The target is the transcription termination/antitermination protein NusG from Methylocystis, possibly a single domain of it.

Target sequence: MAERWYVVECFEGKDREVYGRLAALGFEVWRPVLKVRSASRWEGRPLEAKQRRSRYVAIFGRYLFIRVDMSDSVYSAIKEQPGVDAWLCFAGSDEPATVPDALILHYRQLRLDRADVSIVFTKGDVVRALQGPFATFQGVVSRVDSRGVLCVEMSIFGRPTPIIFPVGHVELVEHGLRLPIGRDVKQRLQKRA

Starting binder sequence: MTAEEKIFKYAKAASDPNVSEEEKMKAQQEAQEALASGEISQEELEELVEKNPENPFMAGLYMMALIAMGGSKKAQEARQILIEEARQ

Predicted complex (target, then binder):
């Protein structure tokens, strides 16, 4: 039997913890991250270098890659770990899907530009990825982070797939819905009993 | 056109700066539909990726198929129910 790469889905917010636990148990696990630095300017003001924070963003969010020689015992041992939701399968399959070694190697060798740009996107904008593992795919911005990343929902057959992009890694395709300003003003002026 | 041909059409269009955004979106949708239809097996898709390891669009398509259309067994079953309800 040979080791293969597989994908484990964690509950939201648990990916870092599960990664650390699986690594501590001796599993070969990979959680690809990107170092993101806050913009050099924020709200029109320049930030000094020491004020610009760096953080690591998991490129695949709650998904982890794990290399195992798959068996029923390995399957269960990992599935039972706190914070693990499921092994991923292809559509129509009951068996955990493999990820080709060549694909993992390709992603590990990618050099991604750091994001260091002003935020120019709003929720609802349609964007296209310019680089990274999802280059050329389009999605809708669902959230904009003040520290230089976007959450983009890839709406494929009704399933939103949240992907995190540094703002410099996408381009605008189409503007999103704009909220009526007058409605906001009326809501603020309304008084409750 | 076969599922394999639709997938290669997308990968080629995605890398071509002369292809309009509308055409790229249509090709992407066709490739996603081909993946969702089950016309191409996991093994066939793996072979396509292995034969084209430097093509980022092929790699991205594989990961989108796994994450967006696959998922856990429970998530797949829920999505299929919603799809069938929408067809009625």
């Amino acid at each position: 039997m040979a080791e293969r790469w597989y994908v484990v889905e964690c509950f939201e917010g648990k990916d870092r913890e599960v990664y650390g636990r699986l690594a501590a148990l001796g599993f070969e696990v990979w959680r690809p991250v990107l170092k993101v630095r806050s913009a050099s300017r924020w709200e029109g003001r320049p930030l000094e270098a020491k004020q610009r924070r760096s953080r690591y963003v998991a490129i695949f969010g709650r998904y982890l890659f794990i290399r195992v020689d798959m068996s029923d015992s390995v399957y269960s041992a990992i599935k039972e770990q706190p914070g693990v939701d499921a092994w991923l399968c292809f559509a129509g399959s009951d068996e955990p899907a493999t990820v080709p070694d060549a694909l993992i190697l390709h992603y590990r060798q990618l050099r991604l530009d750091r994001a260091d740009v002003s935020i120019v996107f709003t929720k609802g904008d349609v964007v296209r990825a310019l680089q990274g593992p999802f280059a050329t795919f389009q999605g809708v911005v669902s959230r904009v982070d003040s520290r230089g990343v976007l959450c983009v929902e890839m709406s494929i057959f009704g399933r939103p797939t949240p992907i995190i992009f540094p703002v410099g890694h996408v381009e605008l395709v189409e503007h999103g819905l704009r909220l009526p300003i007058g409605r906001d003003v009326k809501q603020r002026l309304q008084k409750r009993a | 056109m076969t599922a394999e041909e639709k997938i290669f059409k997308y990968a080629k269009a995605a890398s071509d700066p002369n292809v309009s955004e509308e055409e790229k979106m249509k090709a992407q949708q066709e490739a996603q539909e081909a993946l969702a239809s089950g016309e191409i097996s996991q093994e066939e898709l793996e072979e396509l990726v292995e034969k084209n390891p430097e093509n980022p669009f092929m790699a991205g398509l594989y990961m989108m198929a796994l994450i967006a259309m696959g998922g856990s067994k429970k998530a797949q079953e829920a999505r299929q129910i919603l799809i069938e309800e929408a067809r009625q």

All structures and binding outcomes here are predicted, not measured.

## Step 1: Position 45

Problem: How does L45Y, in the binder's third helix, compare with the starting design, the first baseline?

Solution: Predicted affinity decreases, and the baseline stays. Leu45 rests against the target's Phe90, whereas the tyrosine variant cannot be placed reliably. A larger ring with a hydroxyl may not fit this hydrophobic contact.

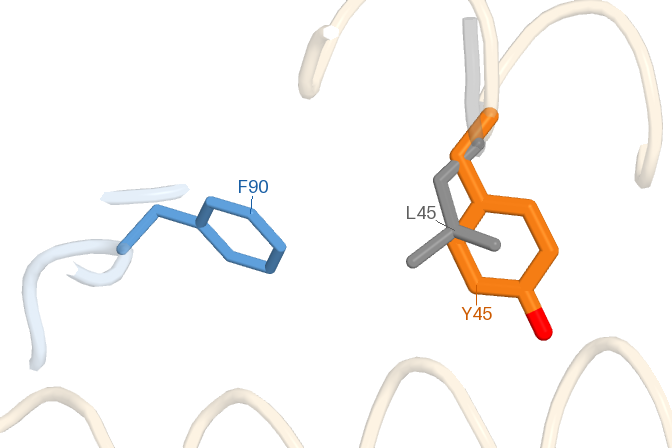
L45Y beside target Phe90, with the old side chain gray, the new one orange and target residues blue. Each close-up shows one of several predicted models, with close polar atoms joined by dashes; the text counts only contacts that most of the models share.

## Step 2: Position 66

Problem: What does L66A do in the fourth helix?

Solution: It is predicted to destabilize the complex and is dropped. Leu66 lies against the target's Val7, Leu88, Phe90 and Ala97. Alanine yields no dependable binding mode, probably because its methyl group leaves this nonpolar patch unfilled.

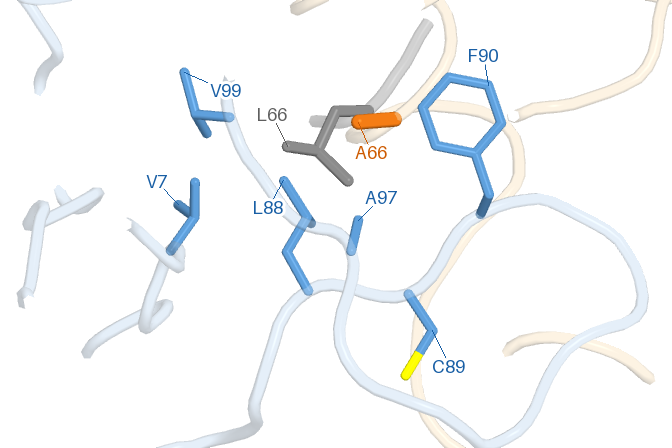
L66A with target Val7, Leu88, Phe90 and Ala97.

## Step 3: Position 46

Problem: What follows from E46K, a charge reversal in the third helix?

Solution: Computed binding is about unchanged, so the baseline stays. Glu46 hydrogen-bonds to the target's Thr98 and touches Pro100. Lysine keeps the proline contact but loses the bond and approaches the target's similarly charged Arg4. The bond appears dispensable.

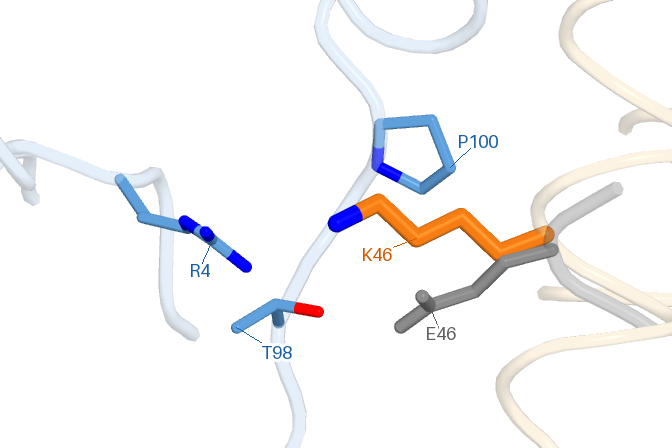
E46K with target Arg4, Thr98 and Pro100.

## Step 4: Position 32

Problem: How does Q32F fare in the second helix?

Solution: Predicted affinity increases, and this becomes the baseline. Gln32 touches the target's Ile156 and Phe157; phenylalanine instead meets Phe137, Met154 and Ser155. The binder's Gln28 also gains a hydrogen bond to the backbone of target Gln138. An aromatic ring plausibly suits this largely hydrophobic surface better than an amide.

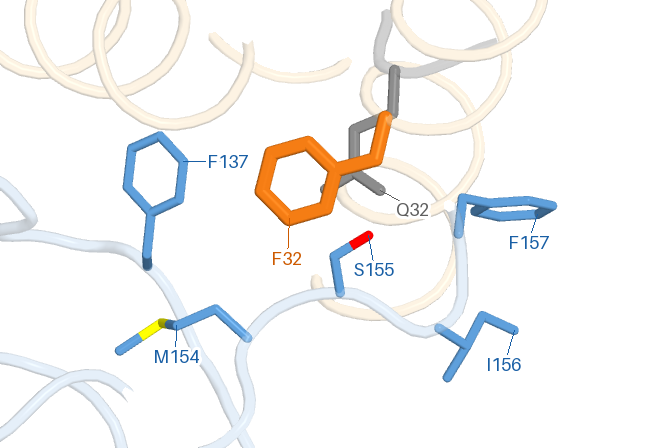
Q32F with target Phe137, Met154, Ser155, Ile156 and Phe157.

## Step 5: Position 32

Problem: What happens with F32R at the same site?

Solution: Computed binding goes down, so Phe32 stays. With arginine, the prediction settles on no clear arrangement. Replacing the ring that contacts target Phe137 and Met154 probably puts a charge where it is poorly accommodated.

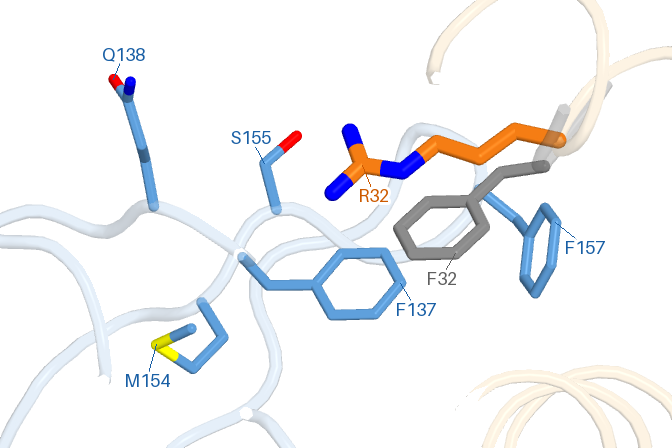
F32R with target Phe137, Met154, Ser155 and Phe157.

## Step 6: Positions 32, 59 and 64

Problem: What is the effect of F32M/A59S/M64R, spanning the second and fourth helices?

Solution: The calculation disfavors the set, which is discarded. In the baseline, Phe32 meets the target's Phe137 and Met154, Ala59 meets Leu103 and Tyr107, and Met64 meets Phe134 and Met154. The variant's placement is uncertain. Losing the ring or adding polar groups to these nonpolar contacts could hurt, but no edit can be singled out.

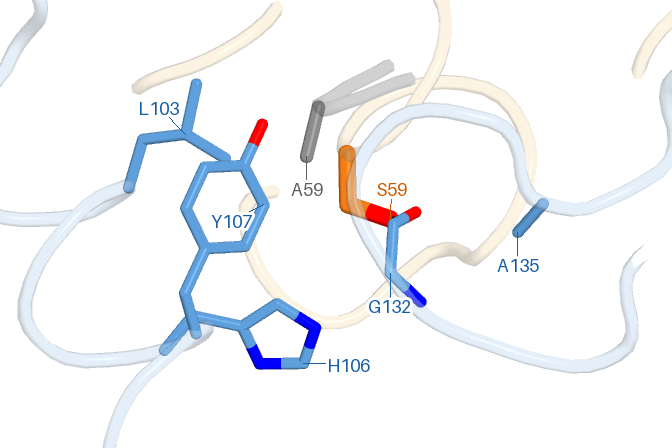
A59S with target Leu103, His106 and Tyr107.

## Step 7: Position 33

Problem: What does E33F do in the second helix?

Solution: Predicted affinity holds about level, and the edit is not kept. Both side chains touch the target's Phe157. The binder's Arg79 and Leu82 gain contacts with target Phe157 and Gly158, while its Tyr10 loses a hydrogen bond to Thr136. These changes may offset each other.

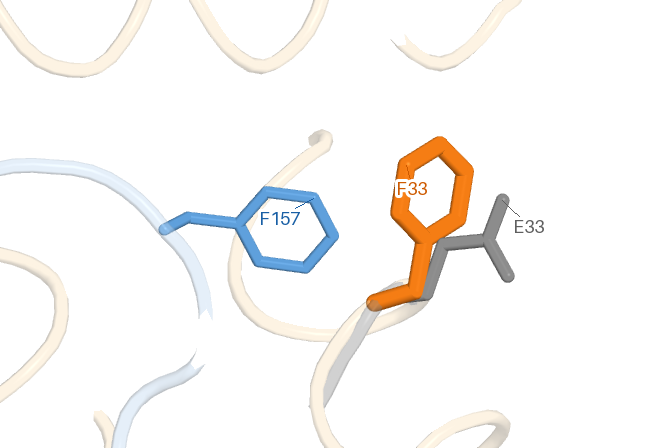
E33F beside target Phe157.

## Step 8: Position 42

Problem: How does Q42L, in the third helix, affect the complex?

Solution: It is predicted to stabilize the complex and joins the baseline. Gln42 touches the target's Phe90, and leucine extends that contact to Ala91, likely a better match for these nonpolar residues. The binder also repositions, with its Gln28 now hydrogen-bonding to target Thr136 instead of Gln138, so the gain may not be wholly local.

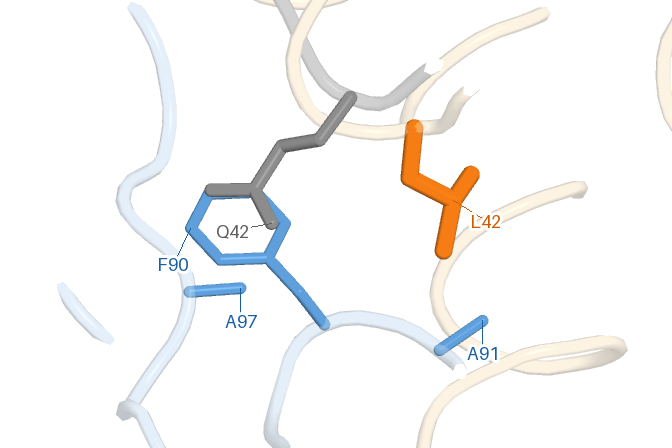
Q42L with target Phe90, Ala91 and Ala97.

## Step 9: Position 54

Problem: What comes of E54Q, which removes a charge from a binder loop?

Solution: Computed binding is essentially the same, leaving the baseline in place. Glutamate and glutamine both only graze the target's His106, so this charge probably contributes little.

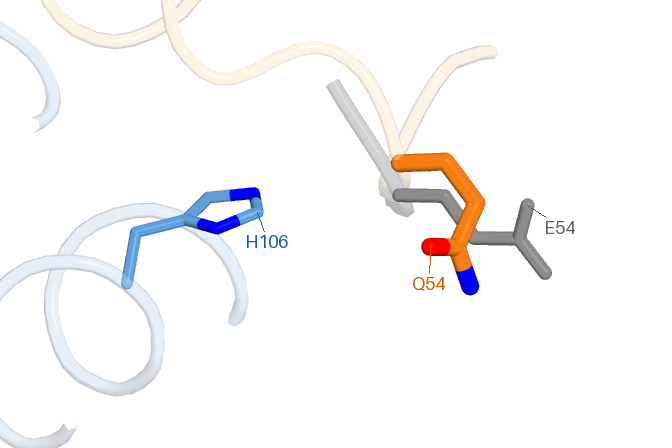
E54Q near target His106.

## Step 10: Positions 63, 67 and 70

Problem: How does the fourth helix respond to M63N/I67H/G70F?

Solution: Predicted affinity is much lower, and the set is dropped. Met63 sits among the target's Val7, Phe65, Leu103 and Phe134, Ile67 contacts Tyr63 and Thr161, and Gly70 just brushes Cys89. No trustworthy complex emerges for the variant. Polar groups in hydrophobic sites, or a ring crowding the glycine's space, could each be responsible.

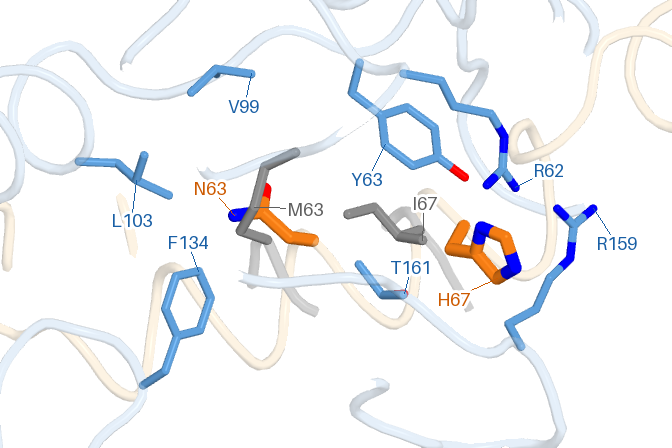
M63N/I67H, overlaid on the baseline pose, with target Tyr63, Leu103, Phe134 and Thr161.

## Step 11: Position 76

Problem: What does Q76A do in the fifth helix?

Solution: The calculation is largely indifferent, and Gln76 stays. Its hydrogen bond to the backbone of target Gly92 disappears, and alanine makes no lasting contact. That bond may be worth little more than the bonds to water it replaces.

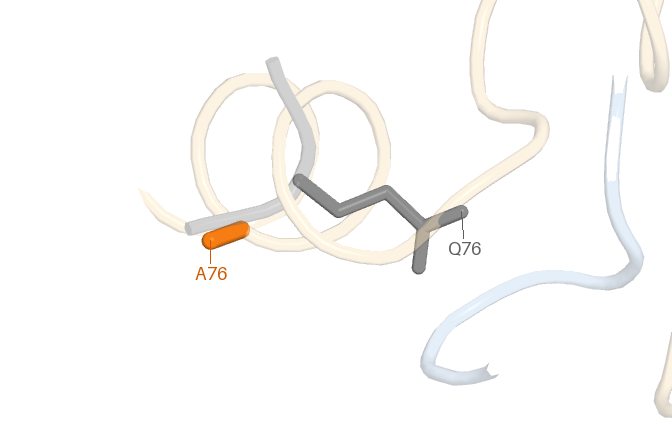
Q76A, with the old binder overlaid on the new pose and no target residue close enough to draw.

## Step 12: Positions 59, 63 and 75

Problem: What results from A59I/M63L/A75N, in the fourth and fifth helices?

Solution: Computed binding goes up sharply, and all three edits enter the baseline. Ala59 touches only the target's Leu103, while isoleucine also reaches Ala102, His106 and Tyr107. At binder position 63, leucine keeps target Phe65 and trades Val7, Leu103 and Phe134 for Phe60 and Tyr107. Position 75 remains marginal, skimming target Asp85 instead of Arg159.

The binder resettles, bringing its Gln28, Leu61 and Met64 against target Phe157 and giving up polar links to Arg128, Ala135 and Thr136. Better hydrophobic packing is a plausible cause, though the credit belongs to the set.

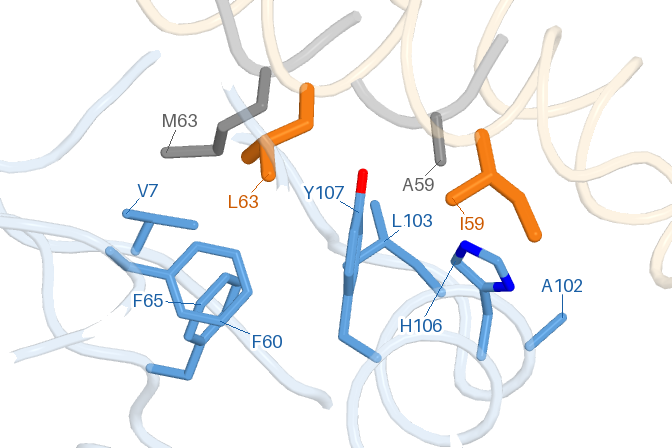
A59I/M63L with target Phe60, Phe65, Ala102, Leu103, His106 and Tyr107.

## Step 13: Position 28

Problem: How does Q28H fare in the second helix?

Solution: It is strongly disfavored by the calculation and is not kept. Gln28 lies against the target's Phe157, but histidine contacts Phe137 instead. The binder moves, its Leu61 and Met64 leave Phe157, and its Ile67 loses a backbone hydrogen bond to target Arg159. The rigid ring may be incompatible with the packing around Phe157.

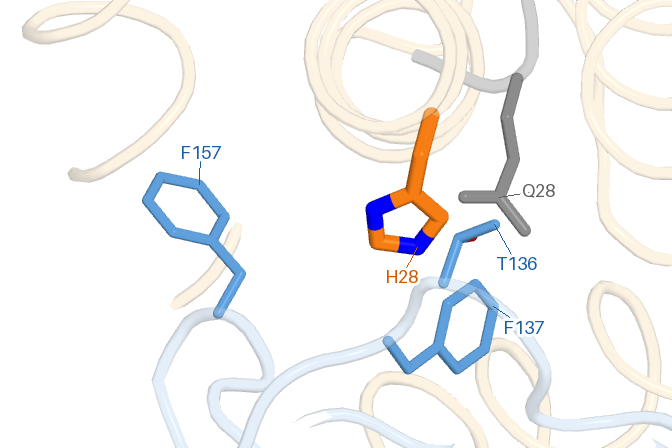
Q28H with target Thr136, Phe137 and Phe157.

## Step 14: Position 62

Problem: What is the effect of Y62V in the fourth helix?

Solution: Predicted affinity decreases steeply, so Tyr62 stays. Tyrosine hydrogen-bonds to the backbone of target Thr98 and leans on Pro100. The valine variant has no well-defined docking, probably because it lacks both the reach and the hydroxyl.

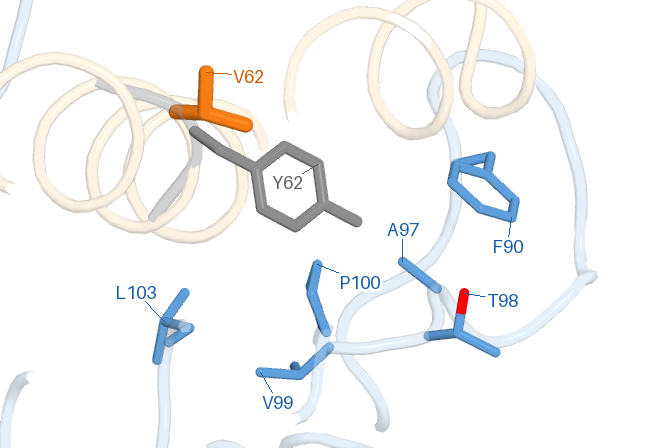
Y62V, overlaid on the baseline pose, with target Thr98, Val99 and Pro100.

## Step 15: Positions 46, 67 and 73

Problem: What follows from E46Q/I67V/K73R, in the third helix, fourth helix and adjoining loop?

Solution: These conservative edits are predicted to destabilize the complex greatly and are discarded. Gln46 preserves the contacts with target Thr98 and Pro100, and position 73 stays peripheral. Val67 retains target Tyr63 and the backbone bond to Arg159, but exchanges Ile156 for Thr161. The binder shifts, separating its Leu61 and Met64 from target Phe157 and its Met69 from Ala91. The shorter valine is a reasonable suspect, but it is not tested alone.

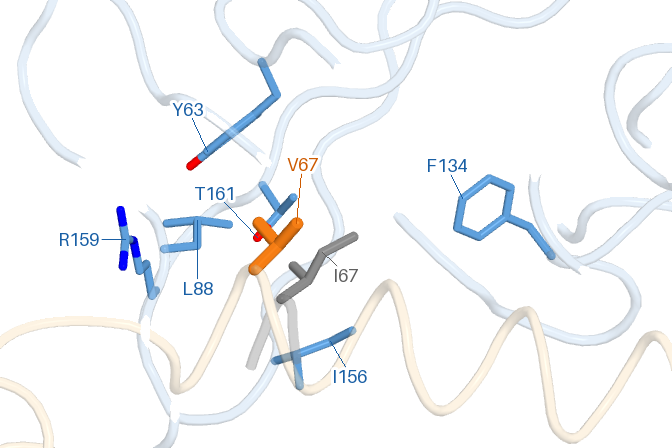
I67V with target Tyr63, Ile156, Arg159 and Thr161.

## Step 16: Position 32

Problem: What does F32W do in the second helix?

Solution: Predicted affinity is lower, and Phe32 is retained. In this baseline it contacts the target's Phe157, as does tryptophan. However, the binder's Leu61 and Met64 lose Phe157 and its Met69 loses Ala91. The larger ring may disturb neighboring packing, a cost that a restored hydrogen bond from binder Tyr10 to target Thr136 apparently does not repay.

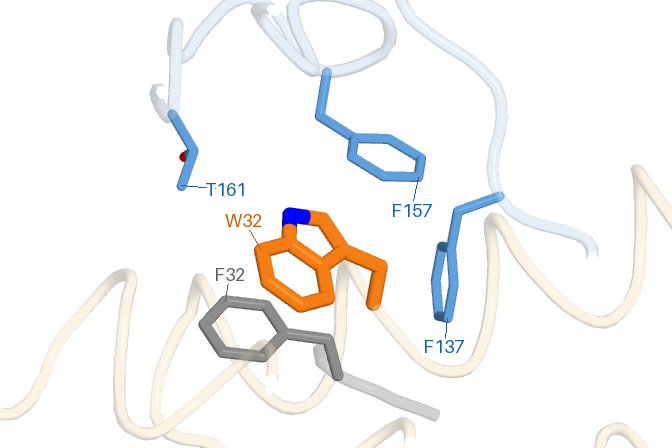
F32W, with the old binder overlaid on the new pose, near target Phe137, Phe157 and Thr161.

## Step 17: Position 50

Problem: How does E50L fare in the third helix?

Solution: Computed binding goes down, and the baseline stands. Both residues touch the target's Pro100, though the binder moves and its Met69 loses target Ala91. The contacts do not clearly explain the decline.

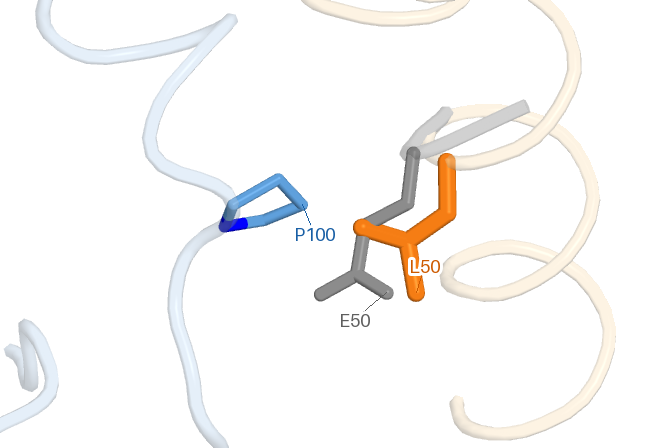
E50L beside target Pro100.

## What the predictions favor

The best design is the baseline from step 12, carrying Q32F/Q42L/A59I/M63L/A75N. Its interface is modelled with confidence, and its predicted affinity is much higher than that of the starting design.

Final binder sequence: MTAEEKIFKYAKAASDPNVSEEEKMKAQQEAFEALASGEISLEELEELVEKNPENPFMIGLYLMALIAMGGSKKNQEARQILIEEARQ

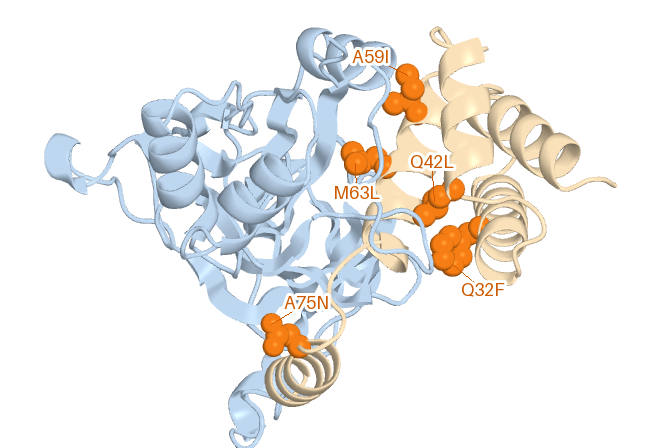
The whole final complex, with the target pale blue, the binder pale orange and side chains that differ from the start as orange spheres.

The predictions favor well-fitted hydrophobic side chains centered on the binder's fourth helix. Ile59 and Leu63, favored as part of a set, cover the target surface around Phe60, Phe65, Leu103 and Tyr107. Binder Leu66 meets target Leu88 and Ala97, and binder Ile67 meets target Tyr63 and Ile156. Position 62 favors tyrosine, which pairs a ring against target Pro100 with a hydrogen bond to the Thr98 backbone.

On one flank, binder position 42 favors leucine beside target Phe90 and Ala91, and position 45 prefers leucine to tyrosine. On the other, position 32 favors phenylalanine, which joins the binder's Gln28, Leu61 and Met64 around target Phe157. The fifth helix adds modelled salt bridges from Arg79 and Arg87, but their value is untested. Single edits at binder positions 33, 46, 54 and 76 make little predicted difference.

The calculations advise against shrinking binder Tyr62 or Leu66, placing arginine or tryptophan at 32, or placing histidine at 28. Combined edits also caution against polar groups on the fourth helix's hydrophobic face. Extra hydrophobicity is not enough by itself, as positions 33 and 50 show: the favored side chains fit their own patch while preserving the packing around them.